# Fitting a helical minibinder to an Mrr-like domain

How does a small protein cover an uneven patch of hydrophobic side chains while accommodating the charges around it? Burying nonpolar surface can favor binding, but the shapes must match, and polar groups that lose their water need new partners. That is the problem posed by this site on the Mrr-like N-terminal domain-containing restriction system protein from Alteromonadales.

The target sequence is: MDIIKLVTQKDFYISNRKEFISCDLNPSWRISLLLLVVHLVGRSNKSSRNKVHLVNWALKDTKHENSFLSYVAQQGSRPFINLDPAMDKAIDFALYSKLISISQNRIQLTEDGVAIANRLSKEDVFLVEKSAMTRMKKALTEANVTNSFEGKL

The starting binder, 68 residues long, is: SKKEFEIIRDIFQELKEAFENALAKEKDKEDRKKLKKLLKELEKDLNDFEEFFEKKFEKEERKERKKQ

Backbone model:
């Protein structure tokens, strides 16, 4: 894929767009994002797979983030959330490398996963993604995530 | 920034090391095969990232030297 086309597709982010734009095609970036999501917006380093997918989807476009937040605030219709096979591949990567485990339908960071997630959290990297997760954190309950995928009832 | 890229590069090396350790300990034939394939994908990604990083910051270094 042409790096220039990737840059132009993500015009709304910071001046270092090339570092972040390649993430859709970079397993290492997607694995890092997975660990960071579970660490920052999970509970006790645990998250549903649906929360991971919702956050991944919301990070791709601010219109997605806004649609999710409006729905949770009862000010908009339920969002249509596309699942990204690259994130499911990242989950497989992390599973086989023992950076996560899965129990009772929850993704759990292992000690090794926490160590990497802590470093990602402390360093000045993924700043756009961290900022978005901070904005969404209060809305990202497991109940709200489930309602976003299935609707209330 | 160059510092941001260096941090990301180091973290990607840590991910690669996690895969190498998992492969060294994995006994199941099918899981080993999958880990080897995933590790090759990570190595390619790391090489592509490193080449991109070098090209980007080589240009910036030349610009700074010409100002001096």
């Amino acid at each position: 894929m042409d790096i220039i086309k990737l840059v132009t597709q993500k015009d709304f982010y910071i001046s270092n767009r090339k570092e972040f734009i390649s993430c859709d095609l970079n397993p290492s970036w997607r694995i890092s994002l997975l660990l960071l999501v579970v660490h920052l917006v999970g509970r006790s380093n645990k998250s549903s797979r649906n929360k991971v997918h919702l956050v991944n989807w919301a990070l791709k476009d601010t219109k997605h983030e806004n649609s999710f937040l409006s729905y949770v605030a009862q000010q908009g219709s339920r969002p249509f959330i596309n699942l990204d096979p690259a994130m499911d591949k990242a989950i497989d990567f992390a599973l086989y490398s023992k950076l996560i485990s899965i129990s009772q339908n929850r993704i759990q960071l292992t000690e090794d996963g926490v160590a990497i997630a802590n470093r990602l959290s402390k360093e000045d990297v993924f700043l756009v993604e961290k900022s978005a997760m901070t904005r969404m954190k209060k809305a990202l309950t497991e109940a709200n995530v489930t309602n976003s995928f299935e609707g209330k009832l | 920034s160059k510092k941001e890229f260096e941090i990301i590069r180091d973290i990607f090396q840590e991910l690669k090391e996690a895969f190498e350790n998992a492969l060294a300990k994995e006994k199941d034939k099918e899981d080993r095969k999958k880990l080897k394939k995933l590790l090759k994908e990570l190595e390619k990604d790391l090489n592509d990232f490193e080449e991109f990083f070098e090209k980007k910051f080589e240009k910036e270094e030349r610009k700074e030297r010409k100002k001096q």

All structures and binding changes here are computed, and none is confirmed by measurement. Each trial edits the incumbent, the best binder so far, and is compared with it.

## Trial 1: K3R

Q: Binder K3, early in the first helix, has no stable contact with the target. If the incumbent acquires K3R, which way does predicted binding move?

A: Probably nowhere, so the incumbent stays. R3 only grazes target E123, while binder F19 loses contact with target I31. Exchanging positive side chains this far out seems to matter little.

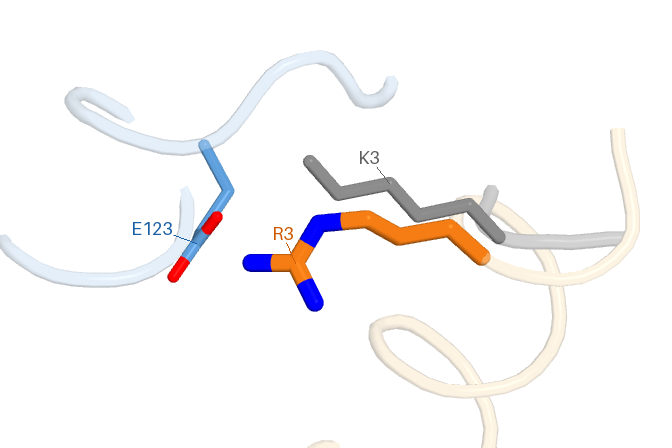
K3R near target E123, with the old side chain gray, the new one orange and target residues blue. The close-ups each come from a single predicted structure, whose polar contacts are dashed; the description keeps to bonds found in a majority of the models.

## Trial 2: K34I

Q: Binder K34, in the second helix, rests against target Y96. Following K34I, how does predicted binding compare with the incumbent's?

A: It is comparable, and K34 stays. I34 also meets Y96. Lysine has a hydrocarbon stem beneath its charge, which may already supply what isoleucine offers the ring.

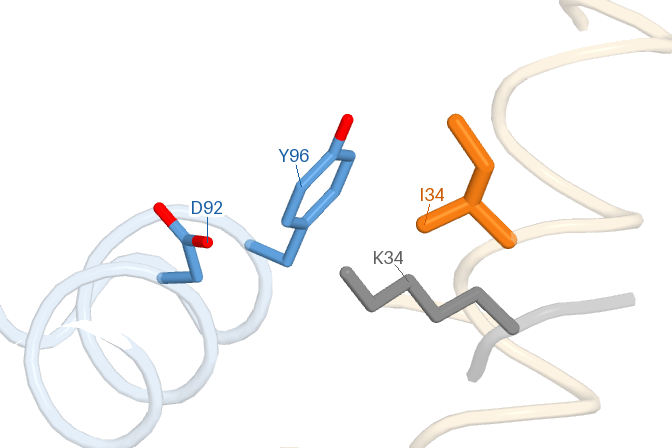
K34I with target D92 and Y96.

## Trial 3: F12K

Q: Binder F12, in the first helix, lies against target S28 and W29. Can you tell how binding shifts, if at all, with F12K?

A: Predicted binding shifts downward, and F12 stays. The variant cannot be placed reliably, so its contacts are unknown. A flexible, charged chain is plausibly a poor substitute for a broad ring beside tryptophan.

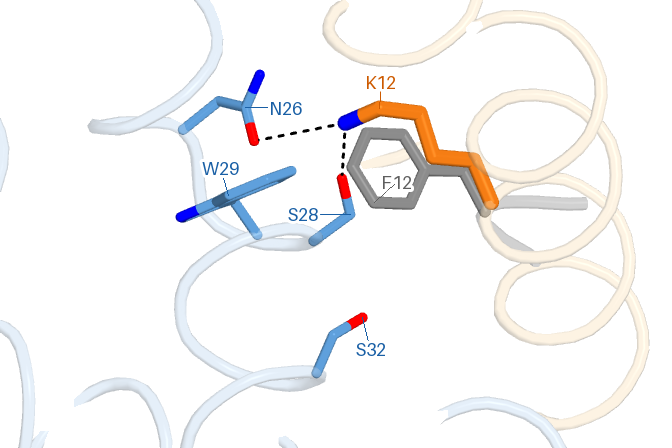
F12K with target N26, S28, W29 and S32.

## Trial 4: I8L

Q: Binder I8, in the first helix, touches V125 in a target loop. Suppose the incumbent acquires I8L: which direction does predicted binding take?

A: Upward, most likely, and this variant becomes the incumbent. L8 keeps V125 and also reaches target F20 and F126. Leucine branches one carbon farther from the backbone than isoleucine, which may put its methyl groups within reach of those rings.

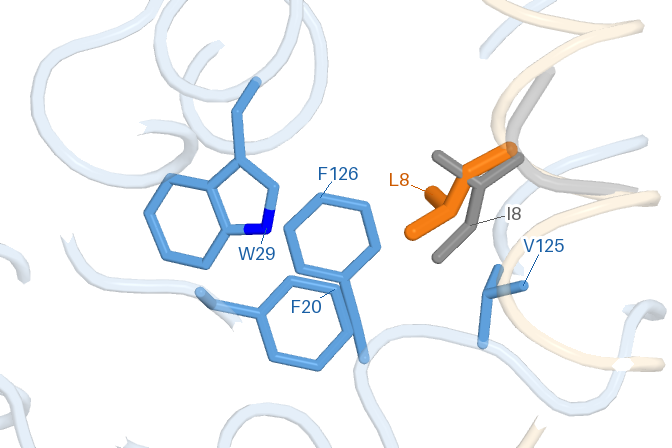
I8L with target F20, W29, V125 and F126.

## Trial 5: F12T

Q: Binder F12 sets its ring against target S28 and W29. After F12T, how does the binder compare with the incumbent?

A: It is predicted to bind worse, so F12 remains. T12 touches S28 but no longer W29. Together with the lysine result, this suggests that the position needs a large nonpolar surface against the tryptophan.

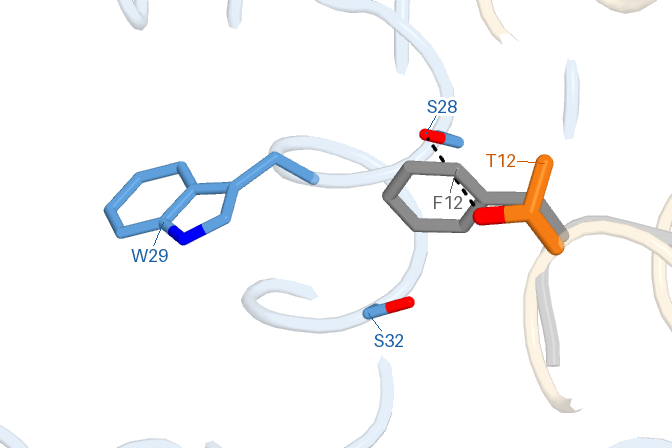
F12T with target S28, W29 and S32.

## Trial 6: E4K

Q: Binder E4, near the start of the first helix, touches target V125. How does binding shift, if at all, with the charge reversal E4K?

A: No clear shift is predicted, and E4 is kept. K4 meets target D124 instead, but forms no salt bridge. At this edge, water probably screens either charge.

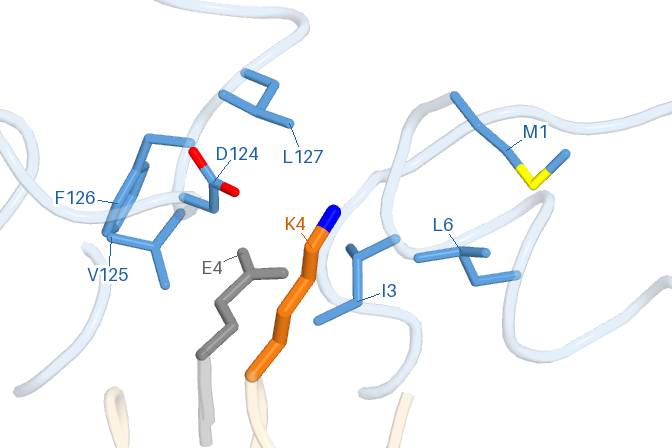
E4K with target residues including D124, V125 and F126.

## Trial 7: L8G

Q: Binder L8 nestles among target F20, V125 and F126. Were the incumbent to acquire L8G, where would predicted binding go?

A: Sharply downward, so L8 stays. No dependable bound arrangement emerges. Glycine has no side chain to offer the hydrophobic cluster and also makes helices more flexible, and either could contribute.

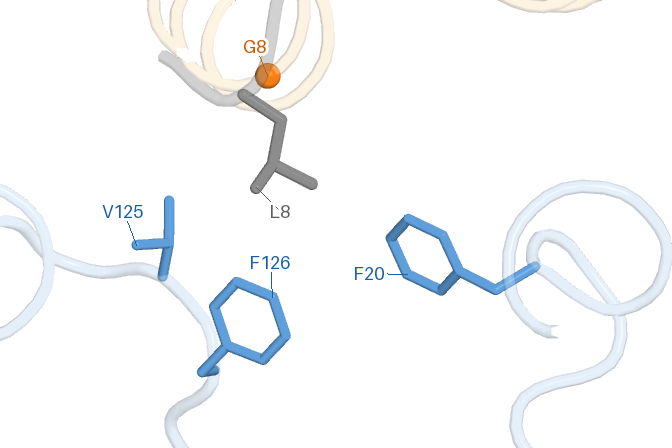
L8G laid onto the earlier design's pose, with target F20, V125 and F126.

## Trial 8: L15F

Q: Binder L15, in the first helix, contacts target S28, I31 and I116. Following L15F, how does predicted binding compare with the incumbent's?

A: It is weaker, and L15 is retained. F15 keeps those neighbors and adds target S32, L35 and L99, so the contacts alone do not explain the loss. The rigid ring may crowd the pocket, touching more of it while fitting less well.

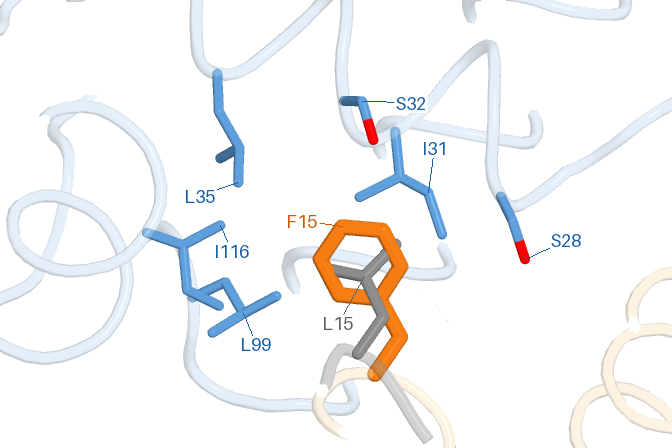
L15F with target S28, I31, S32, L35, L99 and I116.

## Trial 9: L8K

Q: Binder L8 meets target F20, V125 and F126. What shift in binding, if any, do you expect with L8K?

A: The predicted shift is downward, so L8 remains. K8 holds on to V125 but loses both phenylalanines. Its unbranched stem probably covers the cluster less well, and its charged tip prefers water.

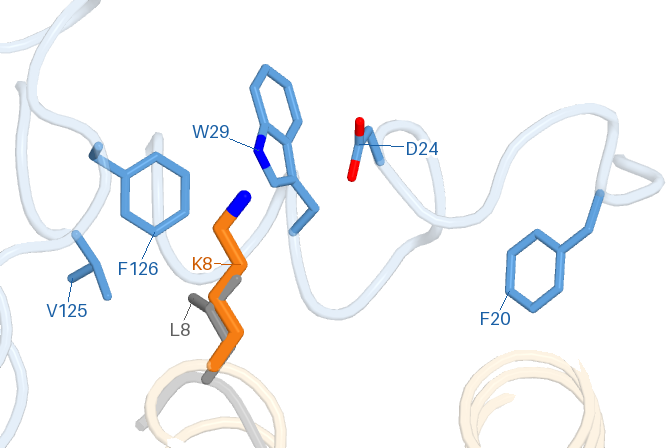
L8K with target F20, D24, W29, V125 and F126.

## Trial 10: L8P

Q: The leucine at binder position 8 joins the first helix to target F20, V125 and F126. If the incumbent acquires L8P, which way does predicted binding move?

A: Steeply downward, and leucine stays. The variant has no trustworthy placement on the target. Proline lacks leucine's reach and cannot donate a backbone hydrogen bond, so it probably harms both the contact and the helix.

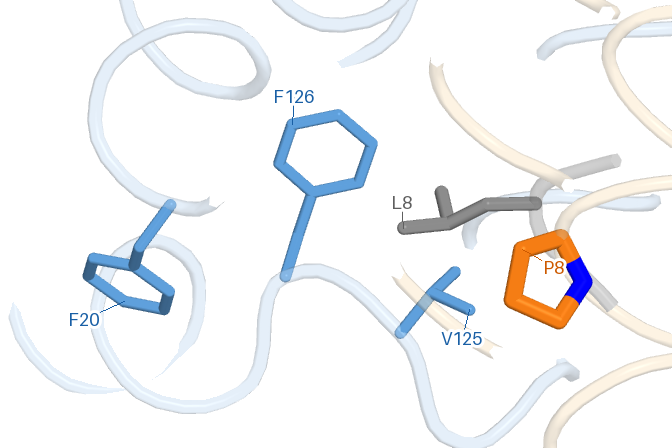
L8P with target F20, V125 and F126.

## Trial 11: A22P

Q: Binder A22, late in the first helix, sits against target S97. After A22P, how does the binder compare with the incumbent?

A: It is expected to bind worse, so A22 stays. P22 touches target Y96 instead, and the binder settles into a different position. Binder F19 loses target S97, and binder K34 loses Y96. Proline may distort the helix enough to unseat these other contacts.

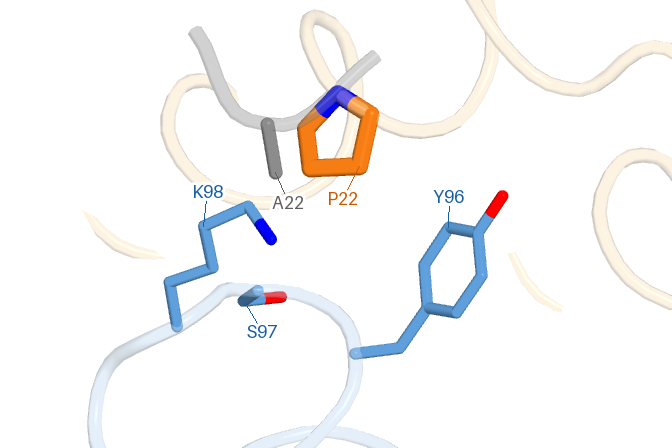
A22P with target Y96, S97 and K98.

## Trial 12: L15W

Q: Binder L15 occupies the space bounded by target S28, I31 and I116. Can you say how binding shifts, if at all, with L15W?

A: Predicted binding falls a long way, and the incumbent stands. How this variant would sit on the target is uncertain. Tryptophan is bulkier still than phenylalanine, so the larger loss fits the idea of limited room.

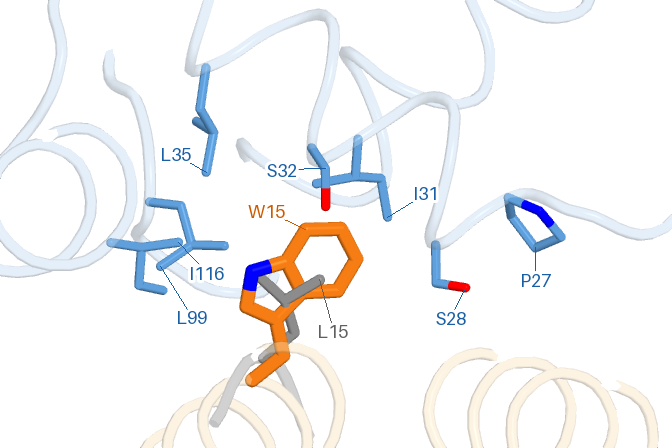
L15W with target residues including S28, I31, L99 and I116.

## Trial 13: L15M

Q: Binder L15 presents a branched tip to target S28, I31 and I116. Suppose the incumbent acquires L15M: which direction does predicted binding take?

A: Downward, most likely, so L15 is kept. M15 touches I31, I116 and target S32, loses S28, and the binder moves on the surface. Methionine is close to leucine in volume but longer and more flexible, suggesting that shape matters as well as bulk.

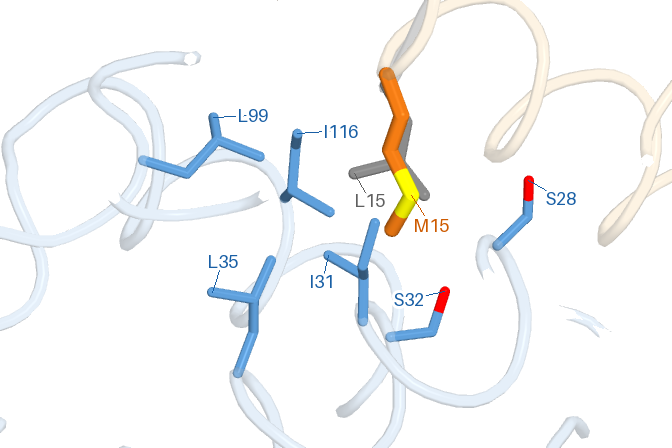
L15M with target S28, I31, S32, L35, L99 and I116.

## Trial 14: L15I

Q: Binder L15 has target S28, I31 and I116 as its neighbors. Following L15I, how does predicted binding compare with the incumbent's?

A: It is stronger, and the variant becomes the incumbent. I15 keeps I31 and gains target L99, giving up S28 and I116. Binder D45 also loses a hydrogen bond to target N26, so the contacts do not plainly explain the gain. A compact side chain branching near the backbone may seat better here than leucine, methionine or a ring.

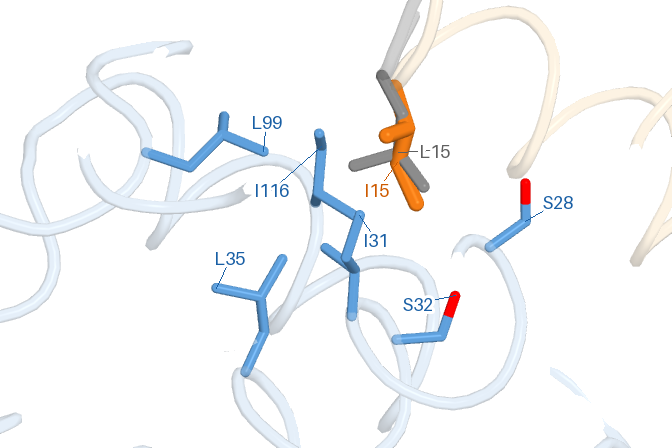
L15I with target S28, I31, S32, L35, L99 and I116.

## Trial 15: K34I

Q: In the present incumbent, binder K34 touches target Y96 and forms a salt bridge with target D92. How does binding shift, if at all, with K34I in this setting?

A: It holds about level in the prediction, and K34 stays. I34 keeps Y96 but cannot make the salt bridge. That pair may be worth little in water, or the nonpolar contact may offset its loss.

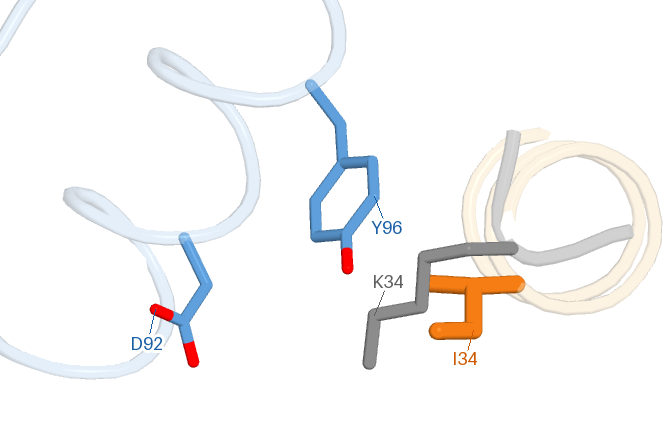
K34I with target D92 and Y96.

## Trial 16: L38M

Q: Binder L38, in the second helix, lies against target F93 and Y96. Were the incumbent to acquire L38M, where would predicted binding go?

A: Upward, most likely, making this the new incumbent. M38 keeps both rings and extends to target D92. A flexible chain with a polarizable sulfur may follow this aromatic surface more closely than leucine does.

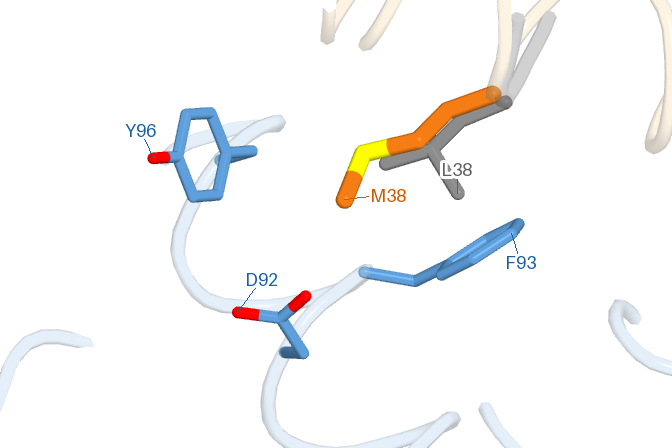
L38M with target D92, F93 and Y96.

## Trial 17: F52E

Q: Binder F52, farther along the second helix, touches target F20. After F52E, how does the binder compare with the incumbent?

A: It is predicted to bind comparably, and F52 remains. E52 has no lasting contact with the target. The lost ring contact seems dispensable, perhaps because it is peripheral and glutamate can stay in water.

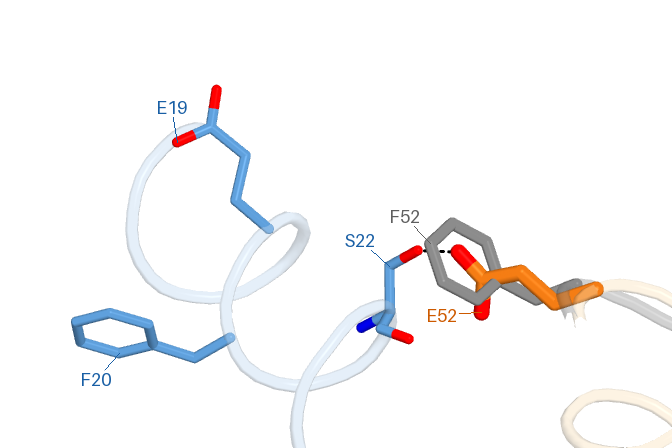
F52E with target E19, F20 and S22.

## Trial 18: F19Q

Q: Binder F19, in the first helix, fits against target I31, F93 and S97. What shift in binding, if any, do you expect with F19Q?

A: The predicted shift is downward, so F19 stays. Q19 makes a hydrogen bond to S97 but loses I31 and F93, while binder L42 loses target S28. The polar bond probably cannot repay the lost hydrophobic burial.

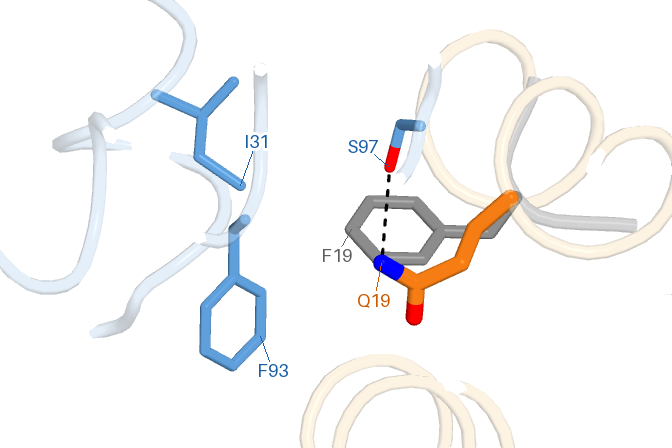
F19Q with target I31, F93 and S97.

## What this target wants

The best design carries I8L+L15I+L38M. It is predicted to bind far better than the starting binder, and its interface is modelled with confidence.

Its sequence is: SKKEFEILRDIFQEIKEAFENALAKEKDKEDRKKLKKMLKELEKDLNDFEEFFEKKFEKEERKERKKQ

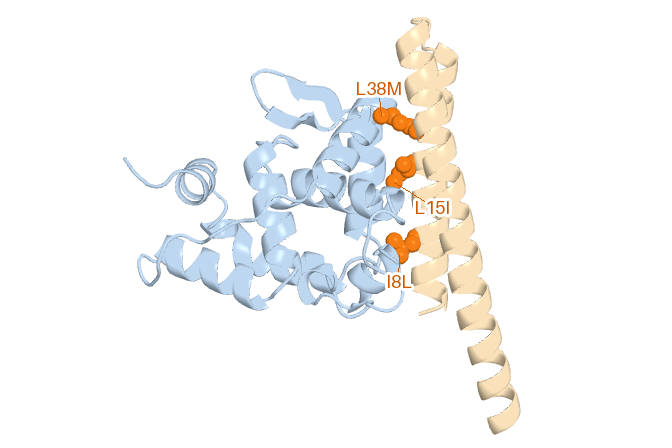
The final complex, with the target pale blue, the binder pale orange and side chains that differ from the start as orange spheres.

The predictions favor a hydrophobic face with a particular shape at each position. On the binder's first helix, they favor leucine at 8 against target V125 and F126, phenylalanine at 12 against target W29, compact isoleucine at 15 between target I31 and L99, and phenylalanine at 19 against target I31 and F93. On the second helix, they favor methionine at 38 across target D92, F93 and Y96.

The modelled interface also has salt bridges from binder D10 and E14 to target R119, and from binder E41 to target K89, though no trial tests their worth. Binder positions 3, 4, 34 and 52 tolerate the edits tried with little predicted change.

The predictions argue against lysine at binder positions 8 and 12, threonine at 12, glutamine at 19, and rings or methionine at 15. They also disfavor glycine at 8 and proline at 8 or 22, so the first helix is probably best kept regular.